# Fitting a nanobody to a BlaI/MecI/CopY regulator

A protein surface that mixes charges, exposed backbone and small greasy patches poses an awkward chemical problem. A binder must cover the nonpolar parts while replacing the hydrogen bonds that buried polar groups once made with water. Here that surface was a stretch of strands, loops and flanking helices on a BlaI/MecI/CopY family transcriptional regulator from Actinomycetes, and the binder was a nanobody. All structures and binding effects described here were predicted by computation, and none was measured.

Target sequence: MFGLGERESAIMDVLWTAERPMKVREVLDSLEGRRLAYTTVMTILDNLHRKEWVQRAMGGLAYRYVPAFSREEAAARALRQVLQASGDPDGALLYFAESATDRESELLRAALGKKQRRS

Starting nanobody: QVQLVESGGGLVQAGGSLRLSCAASRRLPANWSVAWFRQAPGKEREFVAKIFLRYDLPTYGDSVKGRFTISRDKGKNTVYLQMDSLKPEDTAVYYCAAVDRPVNNLSESSFDYWGQGTQVTVSS

Predicted structure:
Amino acid sequence: MFGLGERESAIMDVLWTAERPMKVREVLDSLEGRRLAYTTVMTILDNLHRKEWVQRAMGGLAYRYVPAFSREEAAARALRQVLQASGDPDGALLYFAESATDRESELLRAALGKKQRRS
Amino acid sequence: QVQLVESGGGLVQAGGSLRLSCAASRRLPANWSVAWFRQAPGKEREFVAKIFLRYDLPTYGDSVKGRFTISRDKGKNTVYLQMDSLKPEDTAVYYCAAVDRPVNNLSESSFDYWGQGTQVTVSS
């Protein structure tokens, strides 16, 4: 999801759900149904940090991790990547807009109306 | 698009304290990072501290850990650098910098907006 591997996505879901800084142990404990070692979770979090998917700070003796992006921001980044990879981003965007559902059209119209009024 | 203005610099004796302020011309969204850099005469700009605004999450350079504290006031669009236990080697022009994204590369090239700087002089 969002260009992340399955384990990376699961860890990001934990961080987004918690809405607070988390240590490696806390992340591990929240991954019920997955049999990951502490060092594996730590390695994945370090990789996510290098990819700038998370931020971290030392809290006592251990790092605490937070998402760098909200779920909504991550989704918007993924959409832009799909558009840019399409070979014709303008055409893809126009086709999406022309084929938008009623719900999507309402949301887009409201969001674009707000941008125009802010000047 | 964003203007940053530093204040609070001055002359202080070794062991003393100063608090620097960085006022932004508008509210910075949560996905922004704000940092302090410093430049001593004849040296390159050095990273001092950063705050990621979504969580007020601080990062510090090794030379200032335990002595400096970065914080912010959401209501005033202002980021602070509390500098305690000052040493003569802390003498520099201190710059506020900002960027509209999270950053883990703490070089000056990661930041797009810069203030004009405020002088801090620590006498021995």

Numbering runs sequentially along each chain rather than following an antibody scheme. Every edit was in the nanobody, and each variant was compared with the reference, the best design up to that point.

At the start, the nanobody's CDR2 loop laid Phe52, Tyr55 and Leu57 against the target's strands and adjoining loop, while its Arg54 formed a salt bridge with target Glu73. From CDR3, Pro102 and Asn104 met the region around target His49, Glu52 and Gln55.

## Ser33Asn

Ser33Asn was predicted to be helpful and became the reference. In CDR1, serine had made no steady contact, whereas the longer asparagine just reached target Gln55. The nanobody's Tyr55 gained contact with target Glu19, and its Leu57 with Pro21 and Val66, although its Asn104 lost several hydrogen bonds. The benefit may have come from better seating of CDR2.

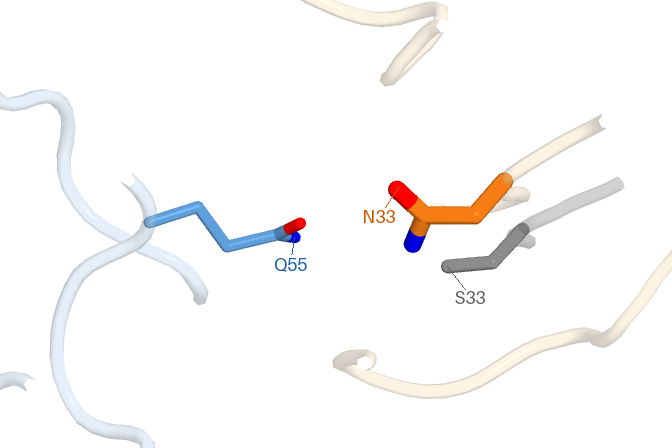
Ser33Asn beside target Gln55, with the old side chain gray, the new one orange and target residues blue. The close-ups each come from a single predicted structure, whose polar contacts are dashed; a bond that most other predictions lack is treated as absent in the text.

## Tyr55Glu + Thr59Ser + Pro102Ile

Tyr55Glu + Thr59Ser + Pro102Ile came out far behind, with no reliable bound arrangement predicted. Tyr55 had covered target Glu19, Arg20, Val66 and Pro67, Thr59 had grazed Arg56, and Pro102 had rested on Ala68 and Phe69. Replacing an aromatic ring with a carboxylate near Glu19 was a plausible cause, though it was not isolated.

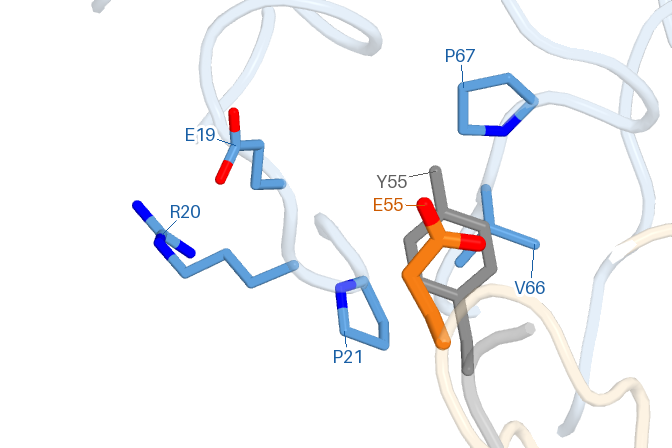
Tyr55Glu with target Glu19, Arg20, Pro21, Val66 and Pro67.

## Pro58Thr + Asn104Arg

Pro58Thr + Asn104Arg came out ahead in the prediction, and both edits were carried forward. Position 58 brushed target Ala57 before and after. In CDR3, Asn104 had hydrogen-bonded to target His49; the long, positive arginine instead lay along His49, Arg50 and Glu52, bonding to the Arg50 backbone and forming a salt bridge with Glu52. The nanobody's Val103 also gained a backbone hydrogen bond to target Gln55. The contacts pointed toward arginine, but neither edit was tested alone.

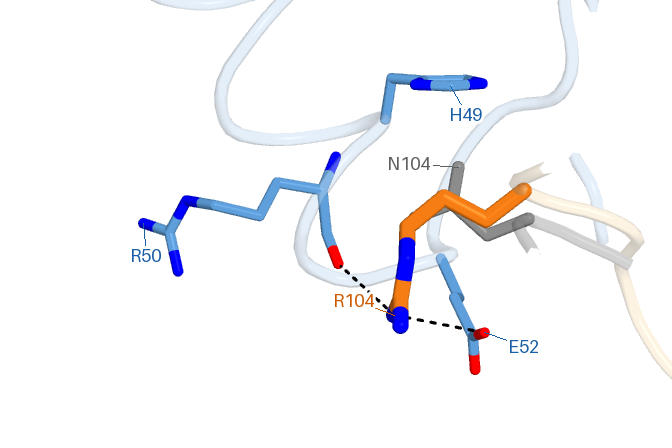
Asn104Arg with target His49, Arg50 and Glu52.

## Arg54Ile + Tyr55Thr + Leu57His

Arg54Ile + Tyr55Thr + Leu57His was predicted to be very harmful, leaving no dependable model of the complex. Isoleucine could not replace Arg54's salt bridge to target Glu73, and threonine offered much less surface than tyrosine. Histidine brought polarity where Leu57 had touched target Pro21, Ala57 and Val66. Any of these could have contributed.

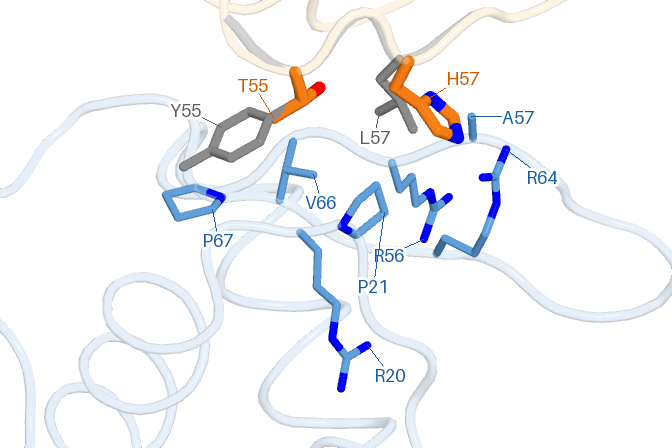
Leu57His and Tyr55Thr laid onto the reference pose, near target Pro21, Ala57, Val66 and Pro67.

## Leu57Arg + Thr59Asn

With Leu57Arg + Thr59Asn, the design fell far behind in the prediction and its placement became uncertain. Thr59 had been peripheral, but Leu57 had nestled among target Pro21, Val66 and the strand from Gln55 to Ala57. Putting a positive charge on that partly nonpolar patch, near target Arg56, was the likelier problem.

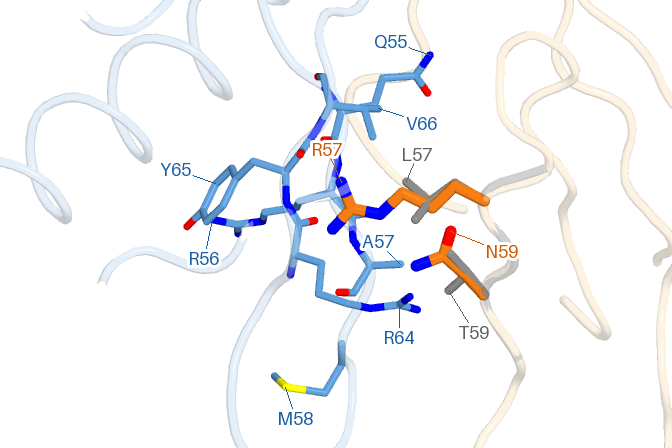
Leu57Arg and Thr59Asn laid onto the reference pose, near target Arg56, Ala57, Arg64 and Val66.

## Thr59Glu

Thr59Glu was predicted to be harmless but brought no gain, so the reference stood. Threonine had skimmed target Arg56 and Ala57, while glutamate settled more firmly against Ala57. Its charge found no salt-bridge partner, which may explain the lack of benefit.

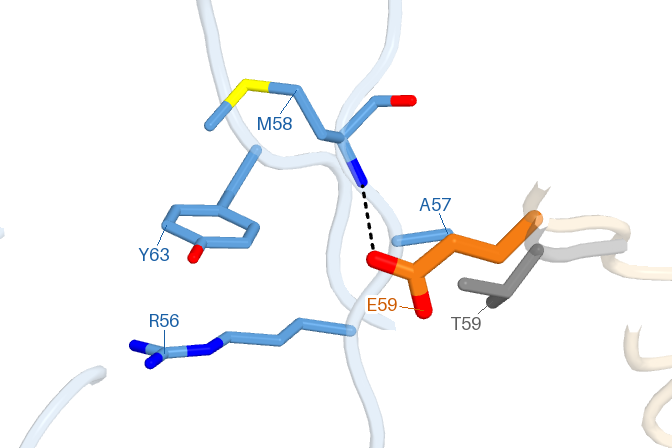
Thr59Glu with target Arg56, Ala57, Met58 and Tyr63.

## Phe52Met + Tyr55Lys + Leu57Glu

Phe52Met + Tyr55Lys + Leu57Glu came out far behind, without a credible predicted pose. Phe52 had covered target Gln55, Val66 and Ala68, and Tyr55 and Leu57 had also converged on Val66. Removing both rings and adding two charges probably spoiled this nonpolar cluster, since charged groups are costly to strip of water.

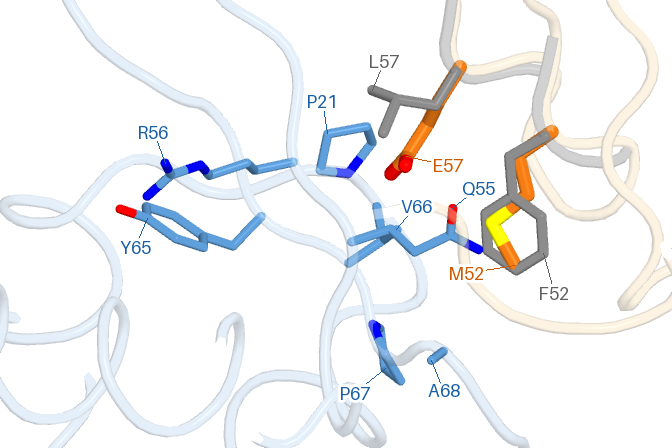
Leu57Glu and Phe52Met laid onto the reference pose, near target Pro21, Gln55, Val66 and Ala68.

## Thr58Ala + Thr59Ser + Arg104Gln

Thr58Ala + Thr59Ser + Arg104Gln came out level in the prediction and was not kept. The smaller residues at 58 and 59 maintained the same glancing contacts. Glutamine gave up the salt bridge to target Glu52 but still lay against His49 and Glu52, hydrogen-bonding to the His49 backbone. A neutral polar side chain apparently could serve here too.

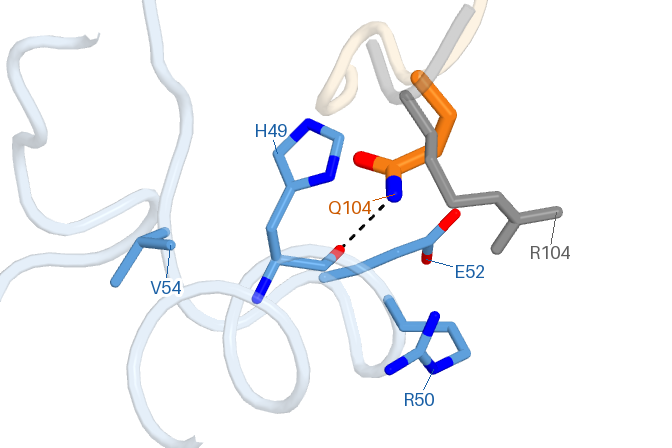
Arg104Gln with target His49, Arg50, Glu52 and Val54.

## Pro29Ser + Thr59Glu + Pro102Ile

Pro29Ser + Thr59Glu + Pro102Ile was predicted to be helpful and became the reference. Position 29 in CDR1 had no steady contact either way. Glu59 now hydrogen-bonded to the backbone of target Met58, and Ile102 kept proline's contacts with Glu52, Gln55 and Ala68 while losing Phe69. Elsewhere, the nanobody's Asn31 gained a hydrogen bond to target Glu73, and its Arg54 one to the Pro67 backbone.

Thr59Glu alone had changed little, so replacing one or both rigid prolines may have let the loops settle better. Pro102Ile's presence here also strengthened the suspicion that Tyr55Glu had caused the earlier setback.

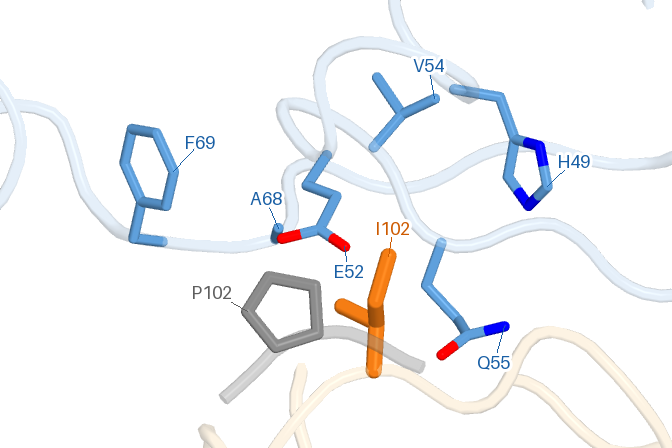
Pro102Ile with target Glu52, Gln55, Ala68 and Phe69.

## Phe52Arg + Tyr55Asp

Phe52Arg + Tyr55Asp was predicted to be strongly harmful, and no trustworthy pose emerged. Both rings had rested on target Val66, with Tyr55 also spanning Glu19, Arg20, Pro21 and Pro67. Charged replacements were probably poor covers for valine and proline, and aspartate may also have been repelled by Glu19.

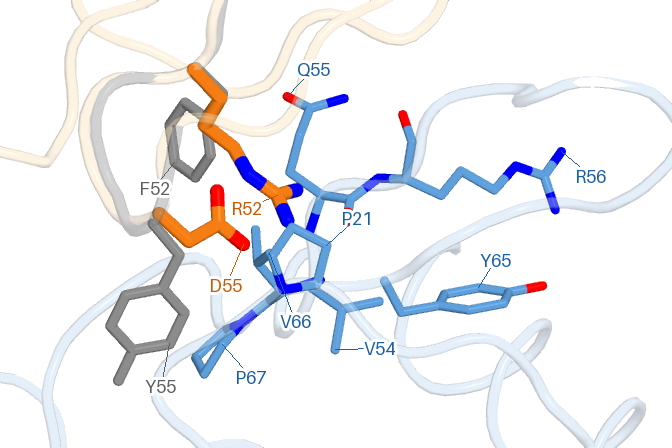
Tyr55Asp and Phe52Arg laid onto the reference pose, near target Pro21, Gln55, Val66 and Pro67.

## Asn33Gln + Phe52Thr + Tyr55Gln

Asn33Gln + Phe52Thr + Tyr55Gln finished far behind in the prediction and could not be placed reliably. In the reference, Asn33 hydrogen-bonded to target Gln55, a bond that a longer amide might have disturbed. Both aromatic rings were also lost, this time to uncharged residues, suggesting that avoiding charge was not enough.

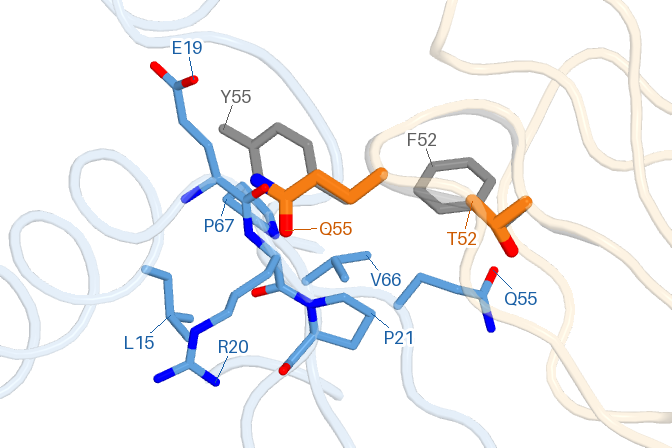
Tyr55Gln and Phe52Thr laid onto the reference pose, near target Glu19, Pro21, Gln55 and Val66.

## Tyr55His + Leu57Met + Val103Gln

Tyr55His + Leu57Met + Val103Gln came out far behind in the prediction. Histidine gained a hydrogen bond to the target's Glu19 backbone but lost tyrosine's hold on Val66 and Pro67. Methionine preserved leucine's contacts and added target Tyr65. Gln103 lost the backbone bond that valine had made to target Gln55, and the nanobody's Asn33 lost its bond to the same residue. The new contacts seemingly could not offset the losses around Val66 and Gln55.

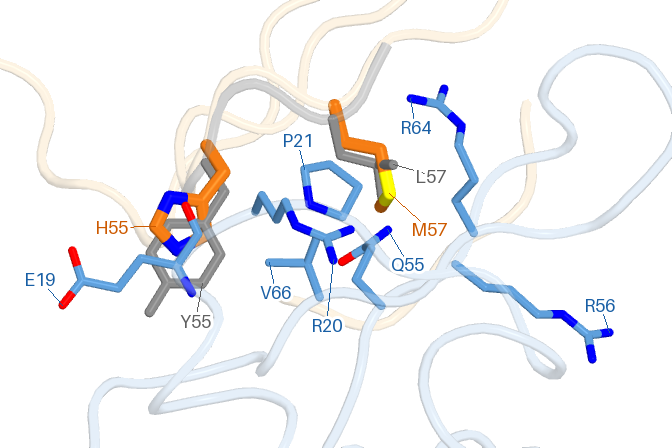
Leu57Met and Tyr55His with target Glu19, Arg20, Pro21, Arg64 and Val66.

## Phe52Trp + Tyr55Phe + Leu57Met

For Phe52Trp + Tyr55Phe + Leu57Met, the predicted effect was severely harmful, with no convincing bound arrangement. All three positions around target Val66 stayed hydrophobic, so greasiness alone did not suffice. Tryptophan's bulk, the missing tyrosine hydroxyl or methionine's flexibility might have been responsible; there were no dependable new contacts to distinguish them.

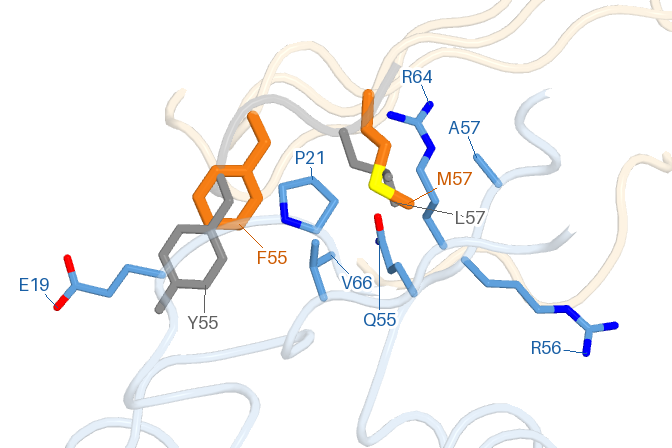
Leu57Met and Tyr55Phe with target Glu19, Pro21, Arg56, Arg64 and Val66.

## Asn33Tyr

Asn33Tyr was predicted to be very harmful on its own. Asparagine's hydrogen bond to target Gln55 gave way to a faint touch. The nanobody's Arg54 and Glu59 also lost their bonds to the target backbone, and its Ile102 lost contact with Gln55. The large ring probably did not fit, unsettling the neighboring loops.

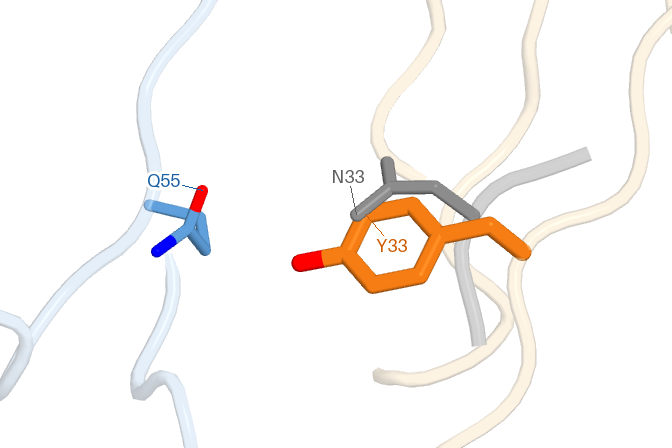
Asn33Tyr beside target Gln55.

## Tyr55Trp + Glu59Gln + Ile102Thr

Tyr55Trp + Glu59Gln + Ile102Thr came out far behind, and the predicted pose was unreliable. Tryptophan may have been too large for tyrosine's place between target Pro21 and Pro67. Threonine offered less nonpolar surface where Ile102 had met target Glu52, Gln55 and Ala68. Glutamine could in principle have kept Glu59's bond to the target backbone, making it the weaker suspect.

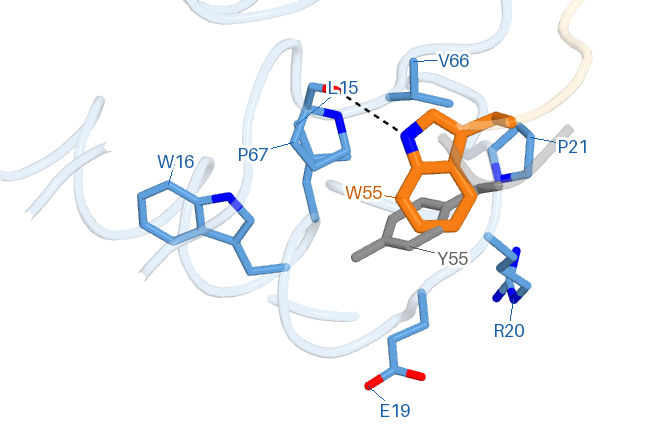
Tyr55Trp with target Trp16, Glu19, Pro21, Val66 and Pro67.

## Trp32Tyr + Ser110Glu

Trp32Tyr + Ser110Glu was predicted to be harmless, and the reference was retained. Neither position, in CDR1 and CDR3 respectively, steadily touched the target before or after. The nanobody's Arg104 lost its contacts with target Arg50 at no evident cost.

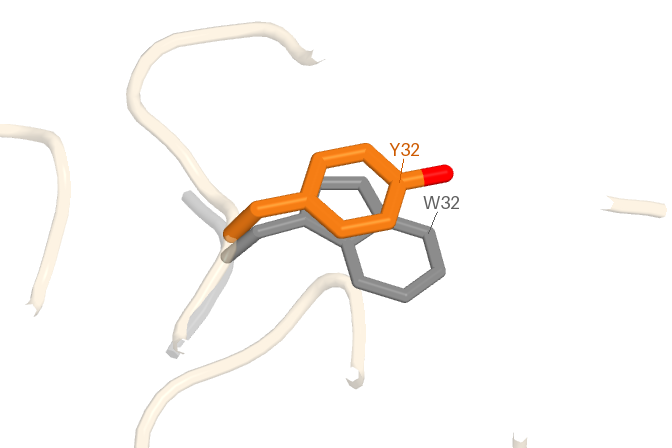
Trp32Tyr, with no target residue close enough to be drawn.

## Glu59Asp + Arg104His

Glu59Asp + Arg104His came out about even in the prediction and was not adopted. The shorter aspartate stayed against target Ala57 but lost the bond to the Met58 backbone. Histidine left target Arg50, lay against His49 and exchanged the Glu52 salt bridge for a hydrogen bond. Both positions again appeared accommodating.

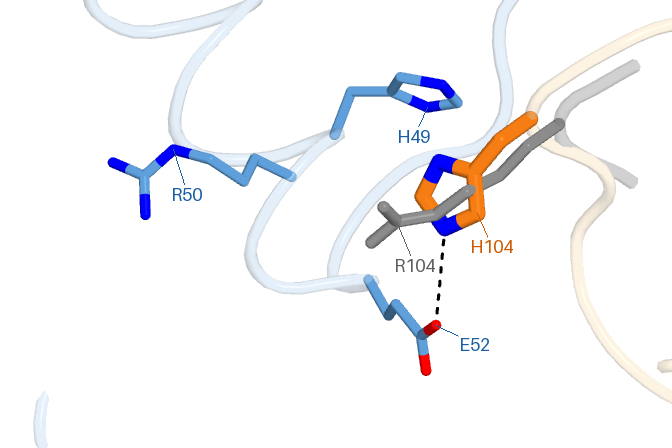
Arg104His with target His49, Arg50 and Glu52.

## What this target wants from a binder

The best design carried Pro29Ser + Ser33Asn + Pro58Thr + Thr59Glu + Pro102Ile + Asn104Arg. It came out far ahead of the start in the prediction, although its modelled interface was only moderately confident.

Final nanobody: QVQLVESGGGLVQAGGSLRLSCAASRRLSANWNVAWFRQAPGKEREFVAKIFLRYDLTEYGDSVKGRFTISRDKGKNTVYLQMDSLKPEDTAVYYCAAVDRIVRNLSESSFDYWGQGTQVTVSS

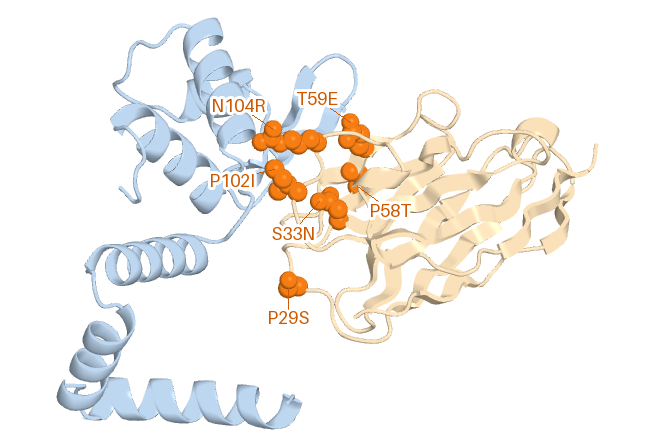
The final complex, with the target pale blue, the nanobody pale orange and side chains that differ from the start as orange spheres.

The predictions favored keeping the nanobody's Phe52, Tyr55 and Leu57, two rings and a branched aliphatic chain, around target Val66 and its neighbors Pro21, Pro67 and Ala68. Every variant that altered this cluster fell far behind, although none changed just one residue. Beside it, the nanobody's Arg54 supplied a positive charge for target Glu73.

At target Gln55, the predictions favored a compact amide at nanobody position 33, where asparagine outdid both serine and tyrosine in single edits. The nanobody's Val103 backbone and nonpolar Ile102 completed that contact. Position 104 suited a polar side chain reaching target Glu52, with arginine, glutamine and histidine faring similarly, while positions 58 and 59 tolerated several small or polar residues.

The changes to avoid, by these predictions, were charge, added polarity or altered shape in the CDR2 cluster, and a bulky ring at position 33.